Client: An aspartate on one of the target's helices is touched by both chains of my antibody Fv. The target is the exodeoxyribonuclease 7 small subunit from Erysipelotrichaceae: MENKMTFRERMNRLDTVVNQLERNEVELEDAIDLLKEALTIVKSCDEQLQGFEAQVAQLIGDEGEAEHE

My starting design is: VH: QVQLQQPGTELVKPGASVKLSCKASGYTFTNSDMHWVKQRPGQGLEWIGHINAGSGDTNYNEKFKRMATLTVDKSSSTAYMQLSSLTSEDSAVYYCARSLVPGSVLLKYWGQGTSVTVSS VL: EIQMTQTTSSLSASLGDRVTISCRASQDLDGNLNWYQQKPDGTVKLLIYYADNLASGVPSRFSGSGSGTDYSLTISNLEQEDIATYFCQQVLSTPWTFGGGTKLEIK

Predicted complex (target, then binder):
Amino acid sequence: MENKMTFRERMNRLDTVVNQLERNEVELEDAIDLLKEALTIVKSCDEQLQGFEAQVAQLIGDEGEAEHE
Amino acid sequence: QVQLQQPGTELVKPGASVKLSCKASGYTFTNSDMHWVKQRPGQGLEWIGHINAGSGDTNYNEKFKRMATLTVDKSSSTAYMQLSSLTSEDSAVYYCARSLVPGSVLLKYWGQGTSVTVSS
Amino acid sequence: EIQMTQTTSSLSASLGDRVTISCRASQDLDGNLNWYQQKPDGTVKLLIYYADNLASGVPSRFSGSGSGTDYSLTISNLEQEDIATYFCQQVLSTPWTFGGGTKLEIK
Repeated sequence: MENKMTFRERMNRLDTVVNQLERNEVELEDAIDLLKEALTIVKSCDEQLQGFEAQVAQLIGDEGEAEHE
Repeated sequence: QVQLQQPGTELVKPGASVKLSCKASGYTFTNSDMHWVKQRPGQGLEWIGHINAGSGDTNYNEKFKRMATLTVDKSSSTAYMQLSSLTSEDSAVYYCARSLVPGSVLLKYWGQGTSVTVSS
Repeated sequence: EIQMTQTTSSLSASLGDRVTISCRASQDLDGNLNWYQQKPDGTVKLLIYYADNLASGVPSRFSGSGSGTDYSLTISNLEQEDIATYFCQQVLSTPWTFGGGTKLEIK
């Protein structure tokens, strides 16, 4: 928990990288590495959101089970 | 093209301070973080901290916070690390390394390191 | 603070070999791991970032893999210039920490 990057921290890192790419102040090879970094962060954010969605679905399912039993 | 110049050696007395320099060229100095890394002989690398060369904001490894101070001089494109109250455990090679942009975790460009020797 | 372990401190291999260097973290890194090469003259170079992305300008014989707590750097077709010490680094949380290094020698 303390050792894992939060969603906000991931988004901040992504925002910084994207803004730098938009300013076009880096050489081509560095821009490619920055783009790969950004895409990796995007993938990690998507996985984190999918994990959150699964937790919400389980909580709703657990409540539904209790109510119907 | 991107270069980070560090002096090769520094000889220091115990209890003294040293200010290590890292002169940058070949990129926009104020548009990156400068990181500092310690390497003692036969041991791994230790991250000391970084400074945003544009804003001057710093982030330190707690282990080094009491002895290391990071600064920059924008006009000379030079980053500095001051180490204070040195002991023999501080004898090491100290690298500067540049992130591609602020907040990036990619330390793509490194200086050659400064070998600091704290004499007994 | 996240502990990084490279169990093999020294490794000897022949030219043309496939070599694998391992790195283990004390907790799940979620791919937040970089690899660096340090040449004998002290020169340091970023090889791999985020576990498996090859840095621009690095030869394609280098590759990274792994997830969770276990990561590997592979060098296919070992060349003389690959004599170096290799370090993994976690970039999940500060303080960033490095493995102890694996020194690679030819023959």

Consultant: That aspartate is the target's D33, numbering each chain sequentially rather than by an antibody scheme. All structures and outcomes here are computed, not measured. Each design is compared with the reference, the best so far.

Client: Heavy-chain V101 packs against target V17, Q20 and L34, while V105 touches R13 and hydrogen-bonds to E37 through its backbone. Is V101T/V105D better or worse?

Consultant: It is predicted to be worse, with no reliable pose. Polarity beside hydrophobic residues or an acid near E37 could be responsible.

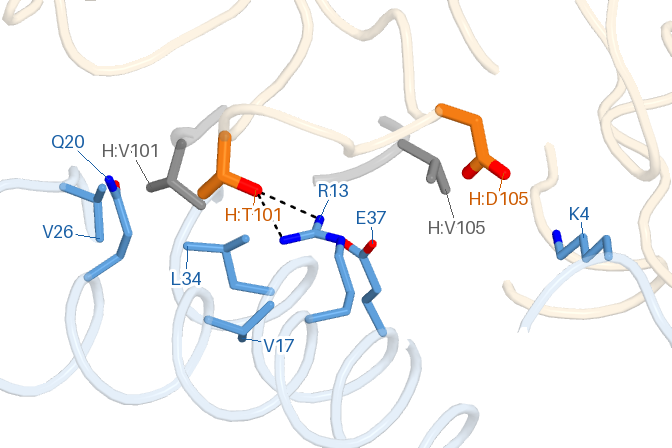
Heavy-chain V101T/V105D near target V17, L34 and E37, with old side chains gray, new ones orange and target residues blue. Only one of the repeated predictions is pictured each time, with dashes for its possible hydrogen bonds; only those that persist from model to model count as bonds in the text.

Client: Light-chain N32 grazes target R10 and R13. Which way does affinity move with N32D?

Consultant: Upward, in the prediction. The aspartate forms salt bridges with both arginines, apparently adding complementary charge with little change in size. This becomes the reference.

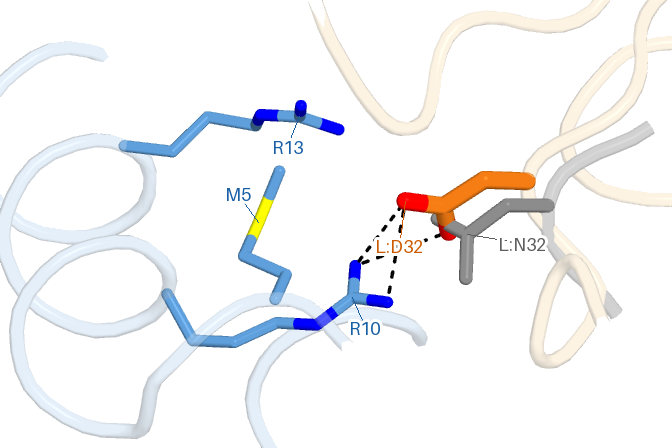
Light-chain N32D with target R10 and R13.

Client: Besides those bridges, light-chain D30 pairs with target R10, hydrogen-bonds to S44 and lies near E47. How would you categorise D30N/D32N?

Consultant: Affinity-reducing, by the prediction. Both amides make only glancing contact. Undoing N32D probably explains at least part of the loss.

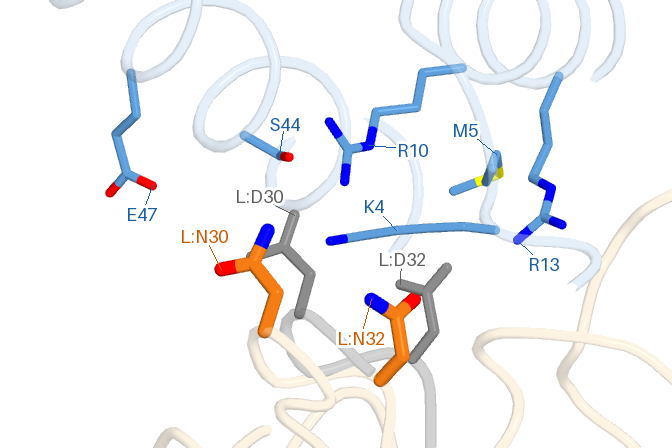
Light-chain D30N/D32N near target R10, R13 and S44.

Client: Light-chain framework residue Y49 hydrogen-bonds to target D33 and packs against it and K36. Is Y49K favourable?

Consultant: It is predicted to be strongly unfavourable, and no dependable pose emerges. Lysine might seem suited to D33, but it lacks the ring's flat packing surface and may be repelled by K36.

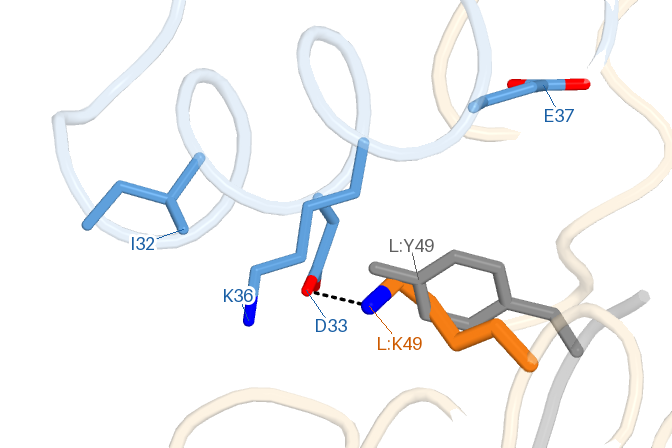
Light-chain Y49K with target D33 and K36.

Client: Heavy-chain N31 hydrogen-bonds to target Q20, and light-chain D32 bridges the arginines. Does heavy-chain N31T with light-chain D32P bind better or worse?

Consultant: The model says worse. Threonine rests against target N24, proline only brushes R13, and light-chain D30 and Y50 lose hydrogen bonds to S44 and E37. The missing salt bridges are a likely cause, though the mutations come together.

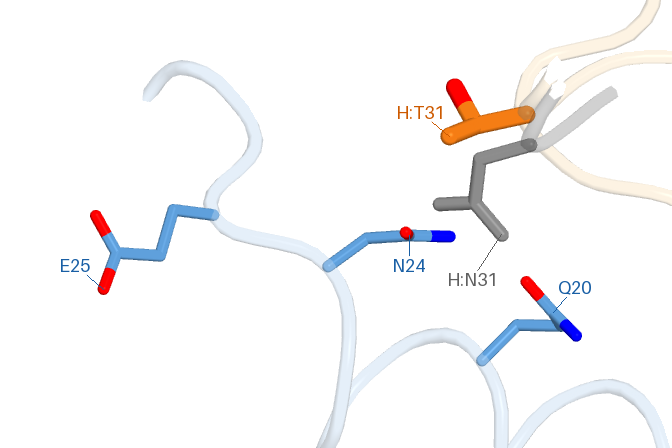
Heavy-chain N31T near target Q20 and N24.

Client: Heavy-chain L100 packs against target D30 and L34, and Y109 packs and hydrogen-bonds with that same D30. Where does L100K/Y109K take affinity?

Consultant: Sharply downward in the prediction, without a trustworthy pose. Nearby acids evidently do not guarantee a home for lysine; the lost packing may matter more.

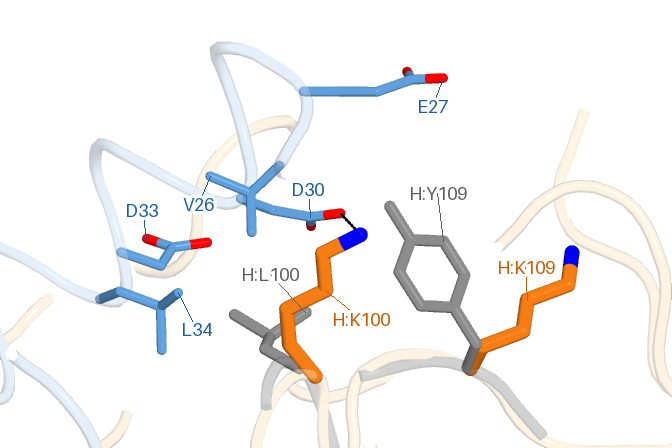
Heavy-chain L100K/Y109K near target D30 and L34.

Client: Heavy-chain L106 lies against target D33 and E37, and light-chain L29 skims R10. What category fits heavy-chain L106W with light-chain L29V?

Consultant: Predicted affinity-reducing. Tryptophan keeps the packing and hydrogen-bonds to E37, while valine makes no lasting contact. Heavy-chain V105 loses its bond to E37, and light-chain D30 its bond to S44. The bulky ring may displace its neighbours, but either mutation could be at fault.

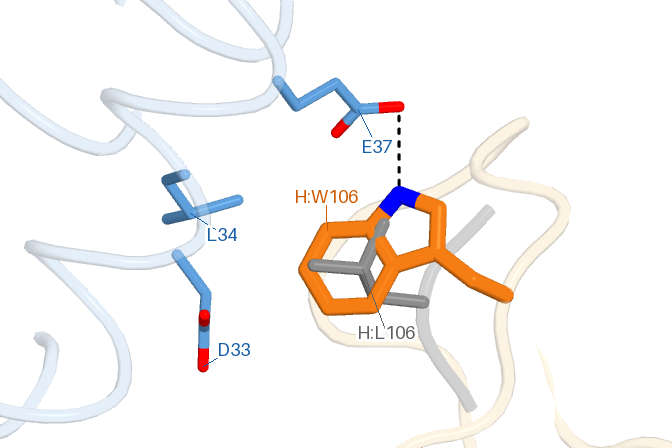
Heavy-chain L106W with target D33 and E37.

Client: Is heavy-chain L106Q, replacing that same leucine, favourable or unfavourable?

Consultant: Neither; it looks neutral in the model. Glutamine hydrogen-bonds to target E37 and the backbone of D33, while light-chain Y50 loses its bond to E37. The changes may cancel, and the reference stays.

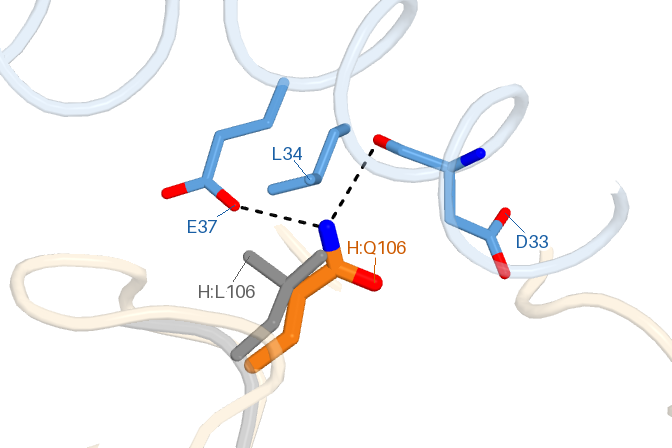
Heavy-chain L106Q with target D33 and E37.

Client: Heavy-chain Y109 contacts target D30, and light-chain S56 hydrogen-bonds to D33 and the backbone of E29. Is heavy-chain Y109S with light-chain S56G better or worse?

Consultant: Predicted binding is worse. The new serine makes no steady contact, and glycine keeps only a backbone bond to D33. Shortening both side chains probably loosens the hold on this acidic patch.

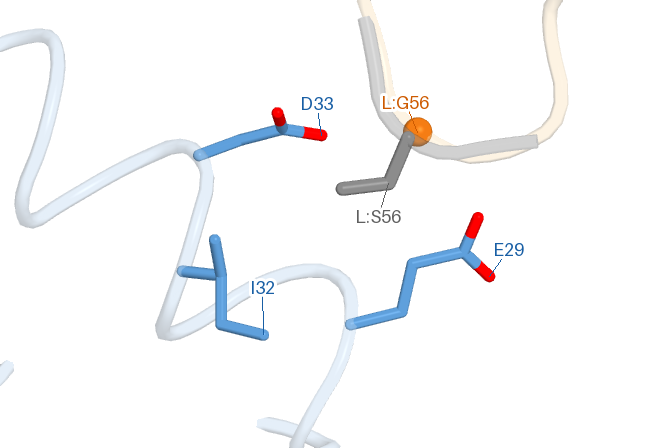
Light-chain S56G near target E29 and D33.

Client: Light-chain D30 contacts target R10 and S44, close to E47. Which way does D30I move affinity?

Consultant: Predicted affinity stays about level. Isoleucine packs against R10, and that, with relief from repulsion by E47, may offset the lost polar bonds. The reference keeps its aspartate.

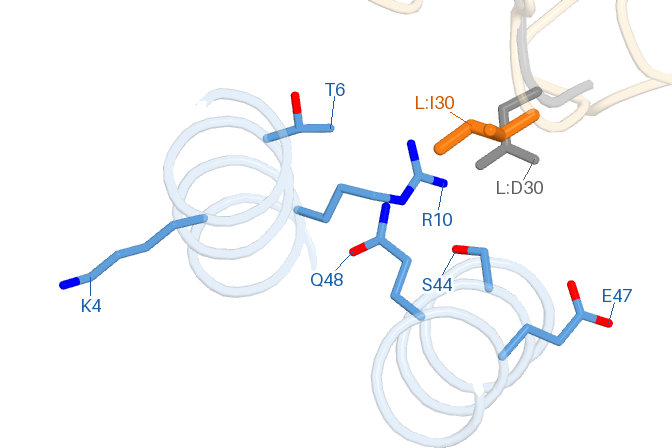
Light-chain D30I near target R10, S44 and E47.

Client: Heavy-chain K108 forms salt bridges with target D30 and D33, as light-chain D32 does with R10 and R13. How do you class heavy-chain K108A with light-chain D32Y?

Consultant: As affinity-reducing, on the prediction. Alanine loses contact. Tyrosine packs against target M5, R13 and S44 and hydrogen-bonds to R10 and S44, but that apparently cannot repay the charge pairing lost across both chains.

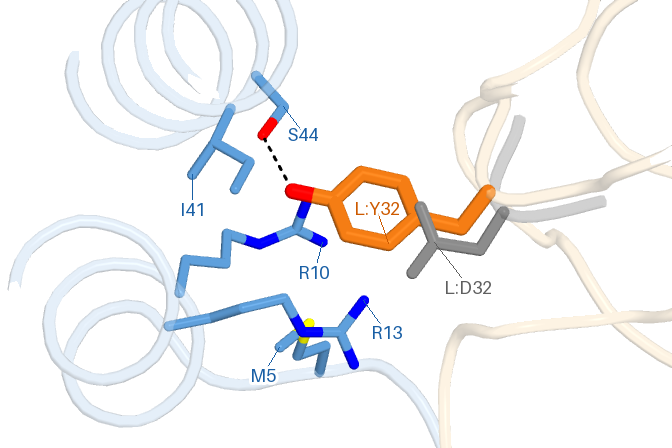
Light-chain D32Y with target M5, R10, R13 and S44.

Client: Heavy-chain Y109 sits on target D30, and light-chain D30 pairs with R10. Is heavy-chain Y109K with light-chain D30K favourable?

Consultant: Unfavourable, the model suggests. Heavy-chain K109 finds no stable partner, and light-chain K30 only grazes target N3, R10 and Q48. Losing the ring and placing positive charge near R10 could each hurt.

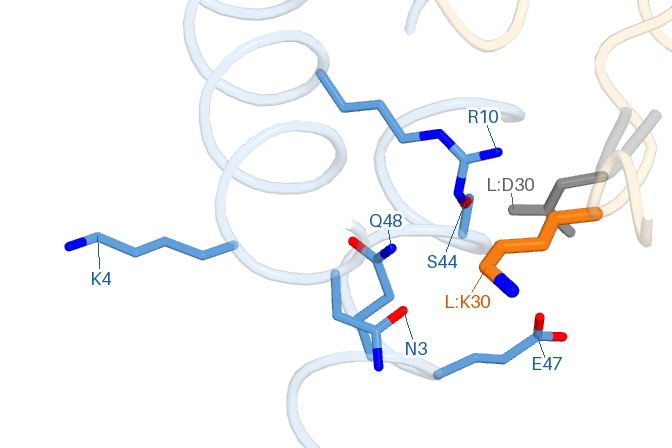
Light-chain D30K near target N3, R10 and Q48.

Client: In the reference, light-chain Q27 just reaches target N3, and L29 just reaches R10. Is Q27N/L29Y better or worse?

Consultant: Better, as computed, so it becomes the reference. Both new residues only brush the target's N-terminal segment. However, light-chain I2 now packs against N3, and light-chain D30 packs against K4 and bonds backbone to backbone with N3, while releasing S44. The gain may be indirect, through how the loop sits, and neither mutation can take sole credit.

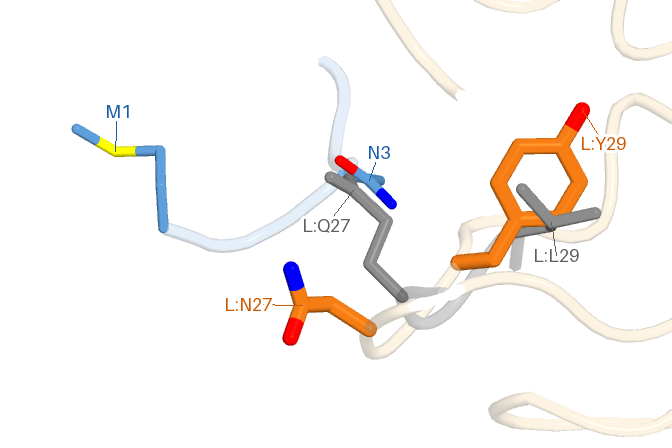
Light-chain Q27N/L29Y near target M1 and N3.

Client: Heavy-chain L106 still rests on target D33 and E37. Where does L106Q move affinity in this reference?

Consultant: Essentially nowhere, by the prediction. Glutamine again bonds to E37 and the D33 backbone, and also packs against D33. Hydrogen bonds may gain little when they replace bonds to water. The reference is unchanged.

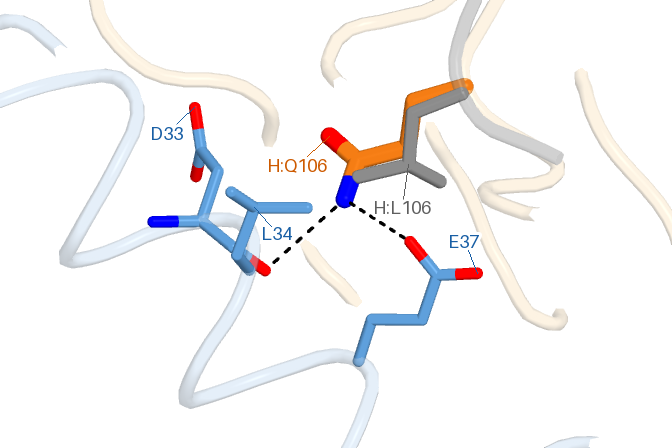
Heavy-chain L106Q beside target D33 and E37.

Client: Heavy-chain P102 packs against target Q20. How would you categorise P102A/L106Q, which also replaces that leucine?

Consultant: Predicted affinity-enhancing, and both mutations enter the reference. Alanine still touches Q20, glutamine repeats its contacts, and heavy-chain K108 loses its bridge to D33. Since L106Q alone looks neutral, P102A seems decisive, at least alongside glutamine. The contacts do not explain why; removing proline may let the loop relax.

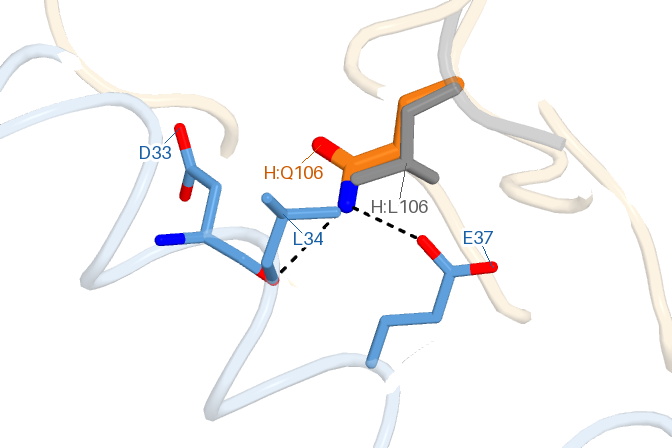
Heavy-chain L106Q, from the P102A/L106Q design, with target D33 and E37.

Client: Heavy-chain V105 bonds to target E37 through its backbone, and light-chain D28 bonds to N3 and forms a salt bridge with K4. Is heavy-chain V105S with light-chain D28N favourable?

Consultant: Strongly unfavourable, in the prediction. Serine adds a hydrogen bond to E37, but asparagine loses steady contact, and heavy-chain N31 shifts from target N24 to R23 and E25. Losing the K4 bridge is a plausible cause, though the serine may contribute.

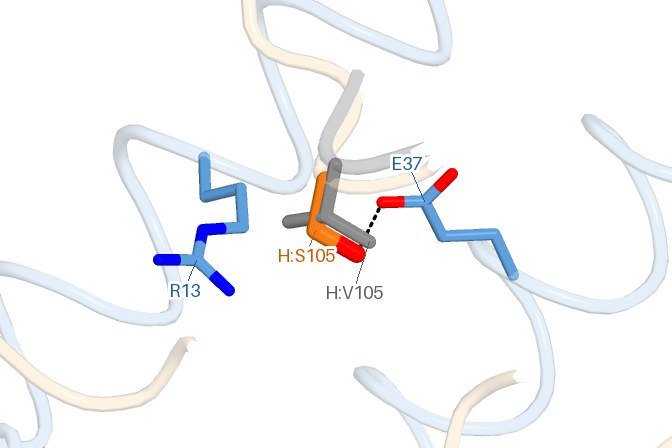
Heavy-chain V105S near target R13 and E37.

Client: Which design is best overall?

Consultant: The one with heavy-chain P102A/L106Q and light-chain Q27N/L29Y/N32D. It is predicted to bind far better than the start, with moderate confidence in its interface: VH: QVQLQQPGTELVKPGASVKLSCKASGYTFTNSDMHWVKQRPGQGLEWIGHINAGSGDTNYNEKFKRMATLTVDKSSSTAYMQLSSLTSEDSAVYYCARSLVAGSVQLKYWGQGTSVTVSS VL: EIQMTQTTSSLSASLGDRVTISCRASNDYDGDLNWYQQKPDGTVKLLIYYADNLASGVPSRFSGSGSGTDYSLTISNLEQEDIATYFCQQVLSTPWTFGGGTKLEIK

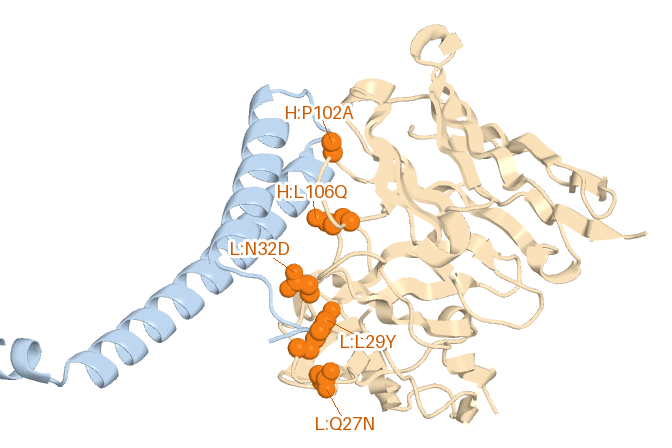
The final complex, with the target pale blue, the binder pale orange and side chains that differ from the start as orange spheres.

Client: So what does this target want from a binder?

Consultant: The predictions favour acids facing its basic patch, most clearly light-chain D32 against R10 and R13, and probably D28 against K4. Light-chain position 30 also accepts isoleucine, and N27 with Y29 seems to help that loop meet the target's N-terminus.

Against target D33 and K36, they favour the ring of light-chain Y49. Paired mutations suggest, less firmly, keeping light-chain S56 and heavy-chain K108 and Y109 on the acidic patch, heavy-chain L100 and V101 hydrophobic against L34, and valine at heavy-chain 105. Heavy-chain 106 takes leucine or glutamine, with alanine at 102 favoured alongside the latter.

The predictions argue against swapping packing residues for lysine merely because acids are nearby, against removing light-chain D32's charge, and against assuming that extra hydrogen bonds will raise predicted affinity.